# Engineering a nanobody against Bacillus spore coat protein CotP

Target, CotP: MDLVKMRKWLEITNEYKQNDFWTNVLKYKAPEQFFNTNTYTLVYDFYQDEEDNFIIVEMPGVYEEELTIRLLSKTQLLIKGTITPVFPAEMEVLRERYYGEIERIIQLPEATESHLLQIQLLNGLLHISYPRQVGTIAFNKGL

Starting nanobody, numbered sequentially along the chain: QVQLVESGGGLVQPGRSLRLSCAASGYSLILSSRAWYRQAPGKQRELVASILNEENIYYADSVKGRFTISRDNGKNTVYLQMNSLKPEDTAVYYCNVGGKNYWGQGTQVTVSS

The predicted pose of the binder on its target:
Amino acid sequence: MDLVKMRKWLEITNEYKQNDFWTNVLKYKAPEQFFNTNTYTLVYDFYQDEEDNFIIVEMPGVYEEELTIRLLSKTQLLIKGTITPVFPAEMEVLRERYYGEIERIIQLPEATESHLLQIQLLNGLLHISYPRQVGTIAFNKGL
Amino acid sequence: QVQLVESGGGLVQPGRSLRLSCAASGYSLILSSRAWYRQAPGKQRELVASILNEENIYYADSVKGRFTISRDNGKNTVYLQMNSLKPEDTAVYYCNVGGKNYWGQGTQVTVSS
Repeated sequence: MDLVKMRKWLEITNEYKQNDFWTNVLKYKAPEQFFNTNTYTLVYDFYQDEEDNFIIVEMPGVYEEELTIRLLSKTQLLIKGTITPVFPAEMEVLRERYYGEIERIIQLPEATESHLLQIQLLNGLLHISYPRQVGTIAFNKGL
Repeated sequence: QVQLVESGGGLVQPGRSLRLSCAASGYSLILSSRAWYRQAPGKQRELVASILNEENIYYADSVKGRFTISRDNGKNTVYLQMNSLKPEDTAVYYCNVGGKNYWGQGTQVTVSS
């Protein structure tokens, strides 16, 4: 266990321990997730403009036919797939890339329905978009 | 830019079947949701069916058990099999991607004796 990582975890938890968010994180996942870096984790960014939500997920070397994208709830998007080696194992001299199953559940700050999702894989990035919800922008409530 | 073309509409008697097709060109839509909407005269457009994948399929209550959505990713085409048609199913049917971004021109379905 890395003492620097543990100290940083303790500093974070002390800063936020009066927050309902931190209470939920500590109760269910936080220590294992914070200290365990051996599993492959899909990374993503989230963006918004006035009309749409956008999610960009790193997907290097993944093919469309090897991806499953499923809306588990109105706020939970499952991304699942497999990264397959390009060359046979006997040709390997050095391996730094991850190969195997990939999976992430993305929590959506704004709810959606499956029919609203537009998804495209382009240049090793998974682009996901869906329309904004009225409840996120106060002036939409008056319209 | 995505182009969507609906086909397969027509005039049929109640109880008969029709199969609508929506061919897409431009970008690959294998991962995107595909949907059918309909709009009857004097009514608002309503979602009829959608498919993201085999585990995320939606049907409006008025068409459950009668309509089936499917897709053929090799042809970049989505289908709506409409069985046991009723006069209330009379509408212009539109295919859609992403809820608001890409729409077809629509195909008329008329169910009358």

All structures and binding outcomes here were predicted by computation, and none was measured experimentally.

## 1. Y27L + L31I + G99S

Binder Leu31, in CDR1, rested against target Glu64, Leu67, Ile69 and Ile119, while Tyr27 and Gly99 only grazed CotP. According to the model, these substitutions likely diminished binding greatly. No reliable pose emerged, and the starting design remained the parent sequence. Isoleucine branches closer to the backbone than leucine and may have fitted this largely hydrophobic patch poorly.

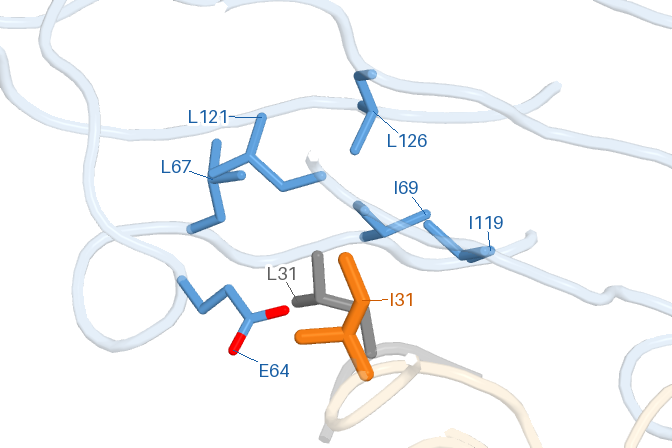
L31I overlaid on the parent pose near target Glu64, Leu67, Ile69 and Ile119, with the old side chain gray, the new one orange and target residues blue. Throughout, dashed lines are the polar contacts of just the one model drawn; the text counts only contacts that most of the models share.

## 2. S50G + G98I + K100L

Binder Ser50 touched target His115, Gly98 skimmed target residues 115–118, and Lys100 formed salt bridges with target Glu51 and Asp52. The predicted outcome was a large loss of binding. The variant could not be placed confidently and was discarded. Lost charge pairing or crowding by isoleucine could have been responsible.

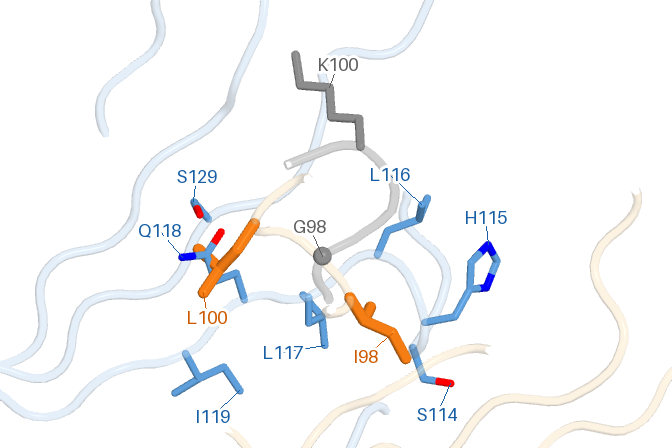
G98I and K100L overlaid on the parent pose near target residues 114–119.

## 3. S50M + G98D

Binder Ser50 and Gly98 both lay beside target His115. Replacing them was expected to weaken binding severely. With no dependable complex modelled, the parent sequence was kept. The space around the histidine may have been too tight for larger side chains.

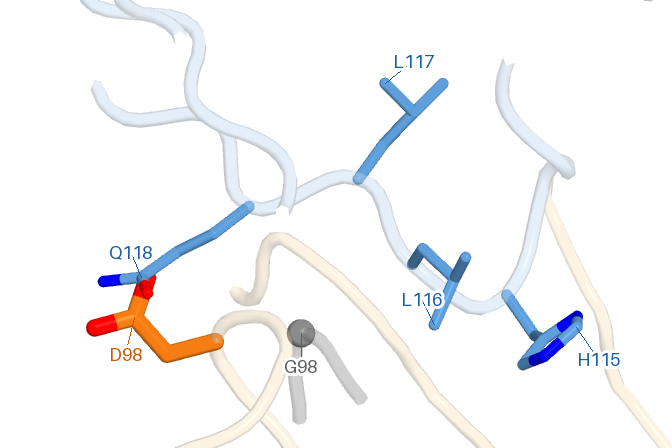
G98D overlaid on the parent pose near target residues 115–118.

## 4. L31F + G98V + N101Q

Binder Leu31 occupied the hydrophobic patch, while Gly98 and Asn101 brushed target Gln118. In the prediction, this variant ended up binding far worse. It had no settled pose and was dropped. Phenylalanine preserved hydrophobicity, so its shape, or the added bulk in CDR3, was a plausible cause.

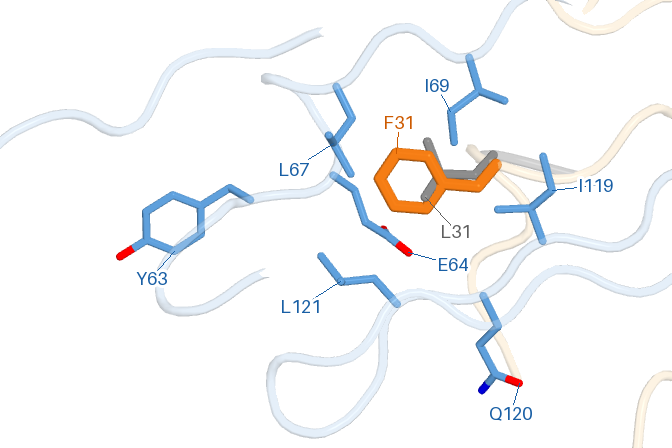
L31F overlaid on the parent pose near target Leu67, Ile69 and Ile119.

## 5. S32M + G99L

Binder Ser32 hydrogen-bonded to the backbone of target Ile119, and Gly99 lightly touched target His115 and Leu116. The substitutions yielded a binder predicted to grip much less firmly than the parent sequence, which was retained. No trustworthy pose resulted, perhaps because methionine lacked the bonding hydroxyl or leucine crowded CDR3.

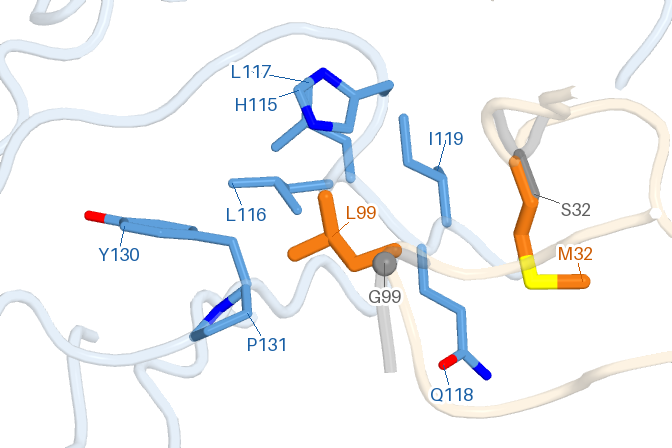
S32M and G99L overlaid on the parent pose near target residues 115–119.

## 6. L31Y + N101S

Binder Leu31 contacted the patch around target Leu67, and Asn101 just reached target Gln118. The model indicated that this pair likely reduced binding sharply. The variant lacked a credible pose and was set aside. Tyrosine's large, polar-tipped ring may have suited the patch poorly, although its effect was not isolated.

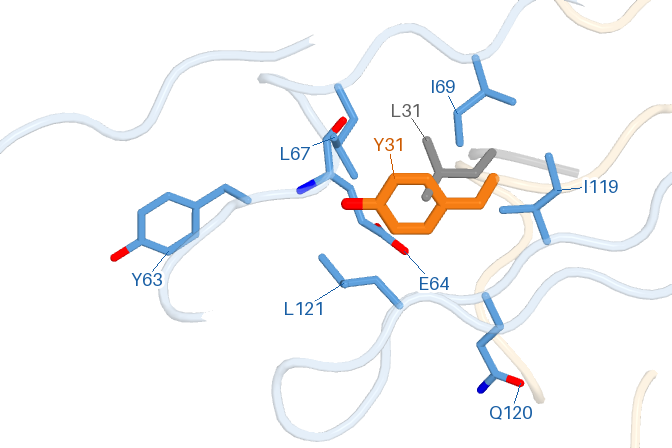
L31Y overlaid on the parent pose near target Glu64, Leu67 and Ile119.

## 7. S33N + S50N

Binder Ser33 hydrogen-bonded to the backbone of target Ser114, His115 and Leu117, and both binder serines leaned on that histidine. The computed outcome was a large loss of binding. Placement became uncertain, and the parent sequence stood. The longer amides possibly could not fit where a short hydroxyl had nestled against the target backbone.

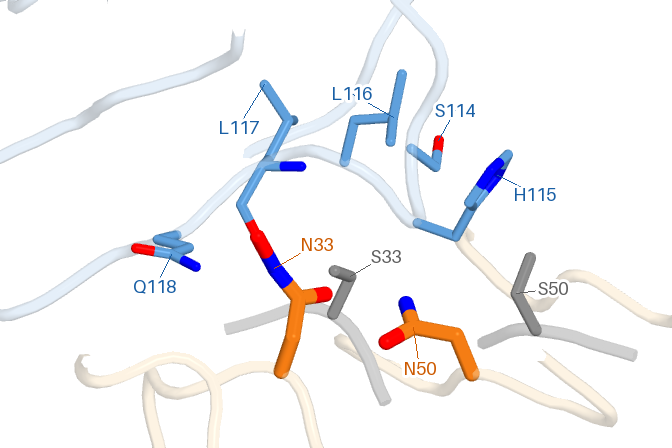
S33N and S50N beside target residues 114–118.

## 8. N53Y + G98V

Binder Asn53 hydrogen-bonded to the backbone of target Ile69, while Gly98 lay lightly along target residues 115–118. These substitutions were expected to weaken binding greatly. They gave no reliable complex and were not kept. Losing the amide's bond or filling the space beside glycine might explain the result.

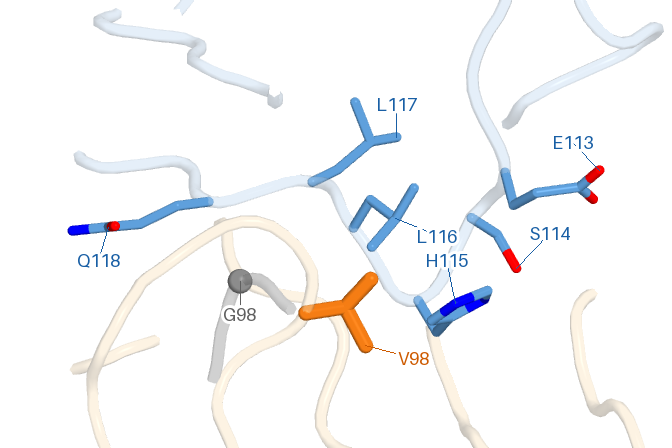
G98V overlaid on the parent pose near target residues 113–118.

## 9. S33L + N101L

Binder Ser33 held the backbone around target His115, and Asn101 grazed target Gln118. With leucine at both positions, the modelled nanobody ended up binding far worse. It found no convincing pose and was rejected. Leucine's side chain cannot form hydrogen bonds, so it may have left the target backbone without a partner.

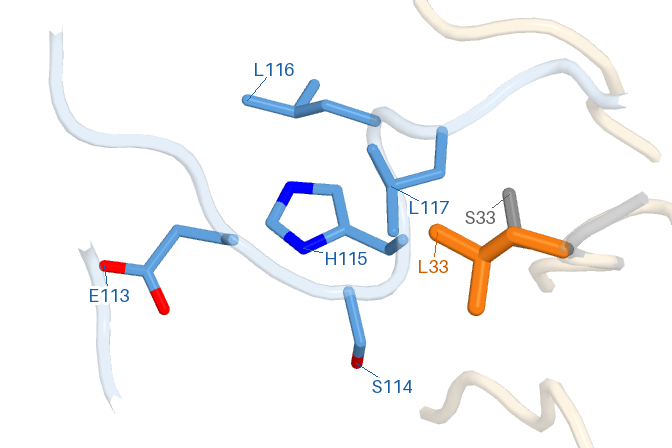
S33L overlaid on the parent pose near target residues 113–117.

## 10. L31P + S33E

Binder Leu31 covered the target's hydrophobic patch, and Ser33 bonded to the target backbone. Replacing both yielded a binder predicted to hold CotP much less firmly. Its pose was unresolved, and the parent sequence stayed. Proline could have distorted CDR1, while glutamate could have pressed a negative charge against backbone carbonyls.

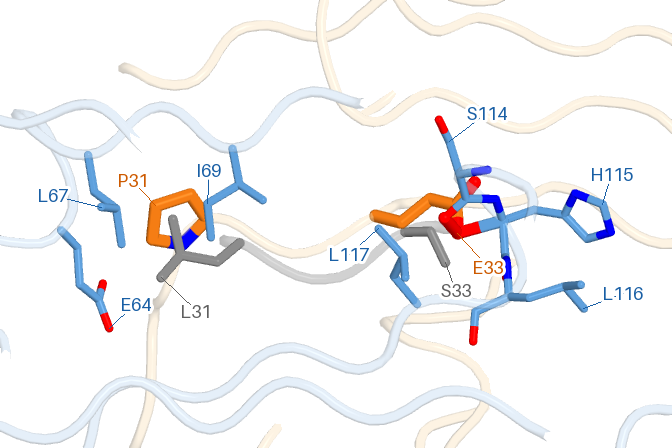
L31P and S33E with target Glu64, Leu67, Ile69 and residues 114–117.

## 11. I30S + S32T + N56D

Binder Ile30 lay against target Glu64, and Ser32 bonded to the backbone of target Ile119. Binder Asn56 touched target Arg70, Leu71 and Ser114, bonding to the Leu71 backbone. According to the model, the combination likely enhanced binding, and it became the parent sequence.

Binder Ser30 now hydrogen-bonded to target Glu64. Binder Thr32 and Asp56 kept their backbone bonds, adding packing against target Gln118 and a hydrogen bond to target Ser114, respectively. Elsewhere, binder Gly99 gained a backbone bond with target His115, Ser28 lost its bond to target Glu64, and Leu31 traded target Ile69 for Leu121. Adding contacts while preserving the backbone bonds probably helped, though no single substitution could be credited.

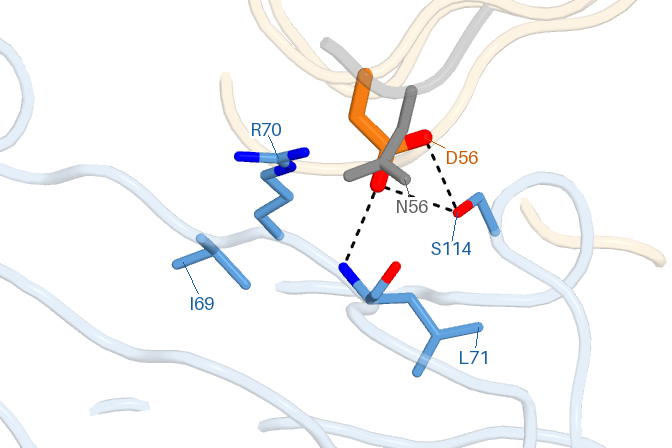
N56D beside target Ile69, Arg70, Leu71 and Ser114.

## 12. L31Y + S33V + G98T

Binder Leu31 now contacted target Glu64, Ile119 and Leu121. Binder Ser33 still bonded to the backbone around target His115, which Gly98 skimmed. The predicted outcome was a steep loss of binding. Lacking a dependable pose, the variant was discarded. All three residues grew and valine offered no hydroxyl, suggesting crowding or lost hydrogen bonds.

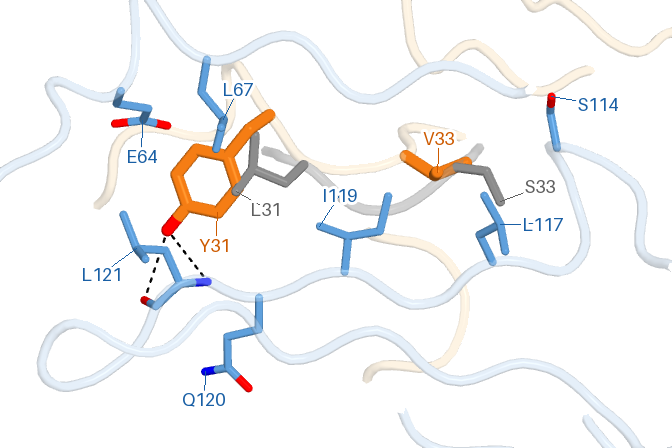
L31Y and S33V near target Glu64, Ser114, Leu117 and Ile119.

## 13. S33K + D56Y

Binder Ser33 and Asp56 both hydrogen-bonded to target Ser114, and Asp56 also engaged target Arg70 and Leu71. The substitutions were expected to weaken binding drastically. No clear pose was obtained, and the parent sequence was retained. Both replacements were probably too large to reproduce these short polar contacts.

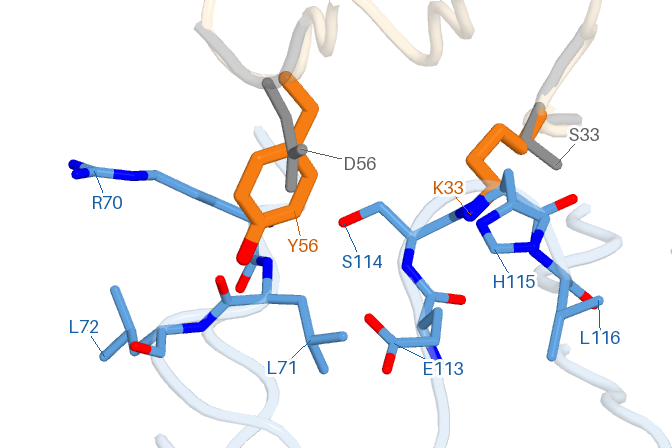
S33K and D56Y overlaid on the parent pose near target Arg70, Leu71, Ser114 and His115.

## 14. L31V + G98I

Binder Leu31 sat against target Glu64, Ile119 and Leu121, while Gly98 brushed target residues 115–118. As modelled, this variant ended up binding much worse. It could not be positioned reliably and was dropped. Valine may have fallen short of the patch, or isoleucine may have obstructed the approach of CDR3.

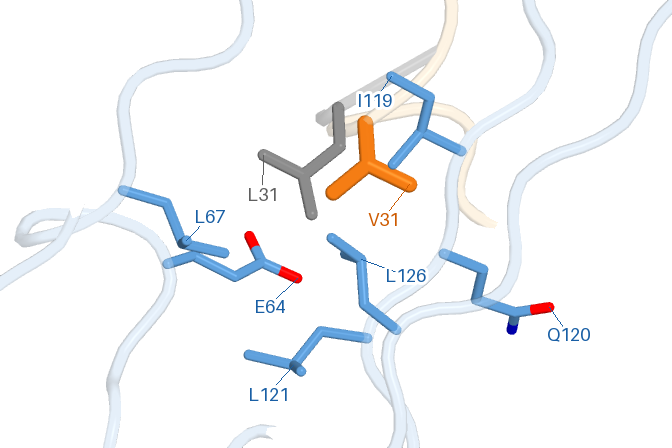
L31V overlaid on the parent pose near target Glu64, Ile119 and Leu121.

## 15. R34V + K100R

Binder Arg34 had no persistent target contact, and in this parent sequence Lys100 rested against target Gln118. The pair yielded a binder predicted to grip more firmly, which became the new parent sequence.

Binder Arg100 formed a salt bridge with target Asp52, hydrogen-bonded to target Leu116, Gln118 and Ser129, and packed against target Gln118, Tyr130 and Pro131. Binder Thr32 gained a bond to the backbone of target Leu117, although Gly99 lost its bond to target His115. Arginine's broad guanidinium group plausibly linked partners that lysine could not reach together. Binder Val34 made no steady contact, but an indirect contribution remained possible.

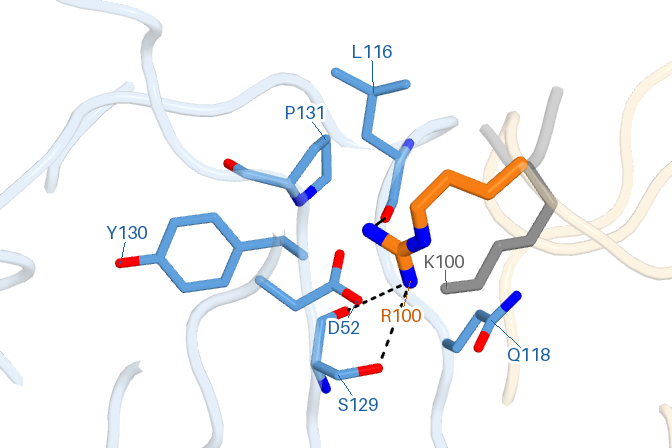
K100R among target Asp52, Leu116, Gln118, Ser129, Tyr130 and Pro131.

## 16. L52V + R100H

Binder Leu52 touched target Ser114 and Leu117, while Arg100 held the network around target Asp52, Gln118 and Ser129. By the model's account, the substitutions likely diminished binding greatly, and they were not kept.

Binder Val52 touched only target Ser114, and His100 managed just a hydrogen bond to target Asp52 and packing against target Pro131. The salt bridge between binder Glu55 and target Arg70 also disappeared. Histidine, shorter and mostly neutral, probably could not replace arginine, and the smaller valine may have added to the loss.

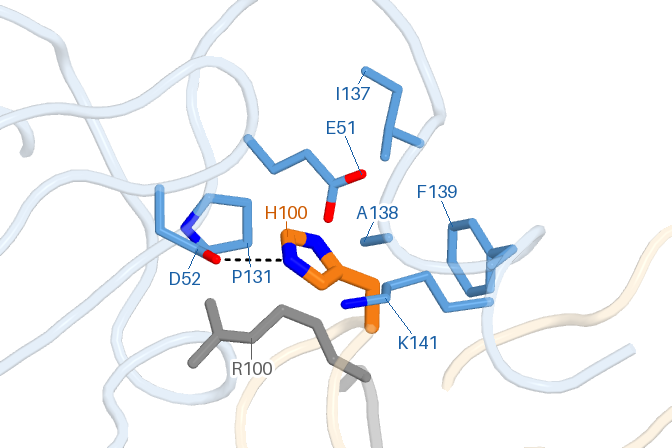
R100H near target Glu51, Asp52 and Pro131.

## What the predictions favored

The best design was variant 15, carrying I30S + S32T + R34V + N56D + K100R. Its interface was confidently modelled, and it was predicted to bind far better than the starting nanobody.

Final sequence: QVQLVESGGGLVQPGRSLRLSCAASGYSLSLTSVAWYRQAPGKQRELVASILNEEDIYYADSVKGRFTISRDNGKNTVYLQMNSLKPEDTAVYYCNVGGRNYWGQGTQVTVSS

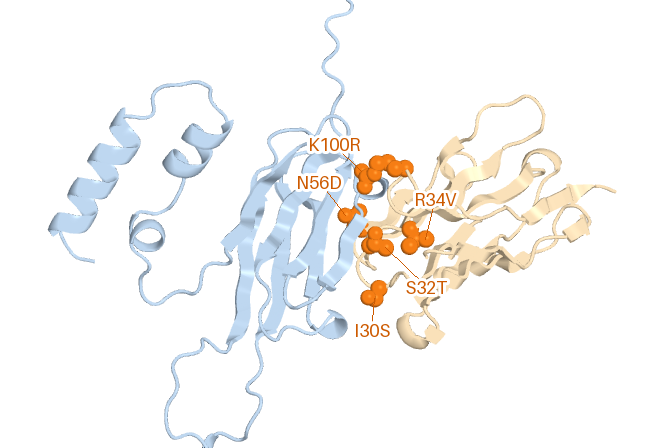
The final complex, with the target pale blue, the binder pale orange and side chains that differ from the start as orange spheres.

The predictions favored compact polar side chains that hydrogen-bonded to CotP's exposed backbone. Binder Thr32 and Ser33 served along target residues 114–119, and binder Asn53 at target Ile69. Binder Ser28 and Ser30 added bonds to target Glu64, as Asp56 did to target Ser114.

Around these bonds, the preferred design placed binder Leu31 against target Leu67 and Ile119, and binder Leu52 against target Ser114 and Leu117. It paired binder Glu55 with target Arg70, and used the long, positive Arg100 to link target Asp52, Gln118 and Ser129.

The predictions disfavored every variant that replaced binder Leu31 or Ser50, enlarged Ser33, Gly98 or Gly99, or put leucine or histidine at position 100. These substitutions always came with others, so their individual costs remained uncertain. Overall, the models favored keeping the closely fitting residues and adding hydrogen bonds around them.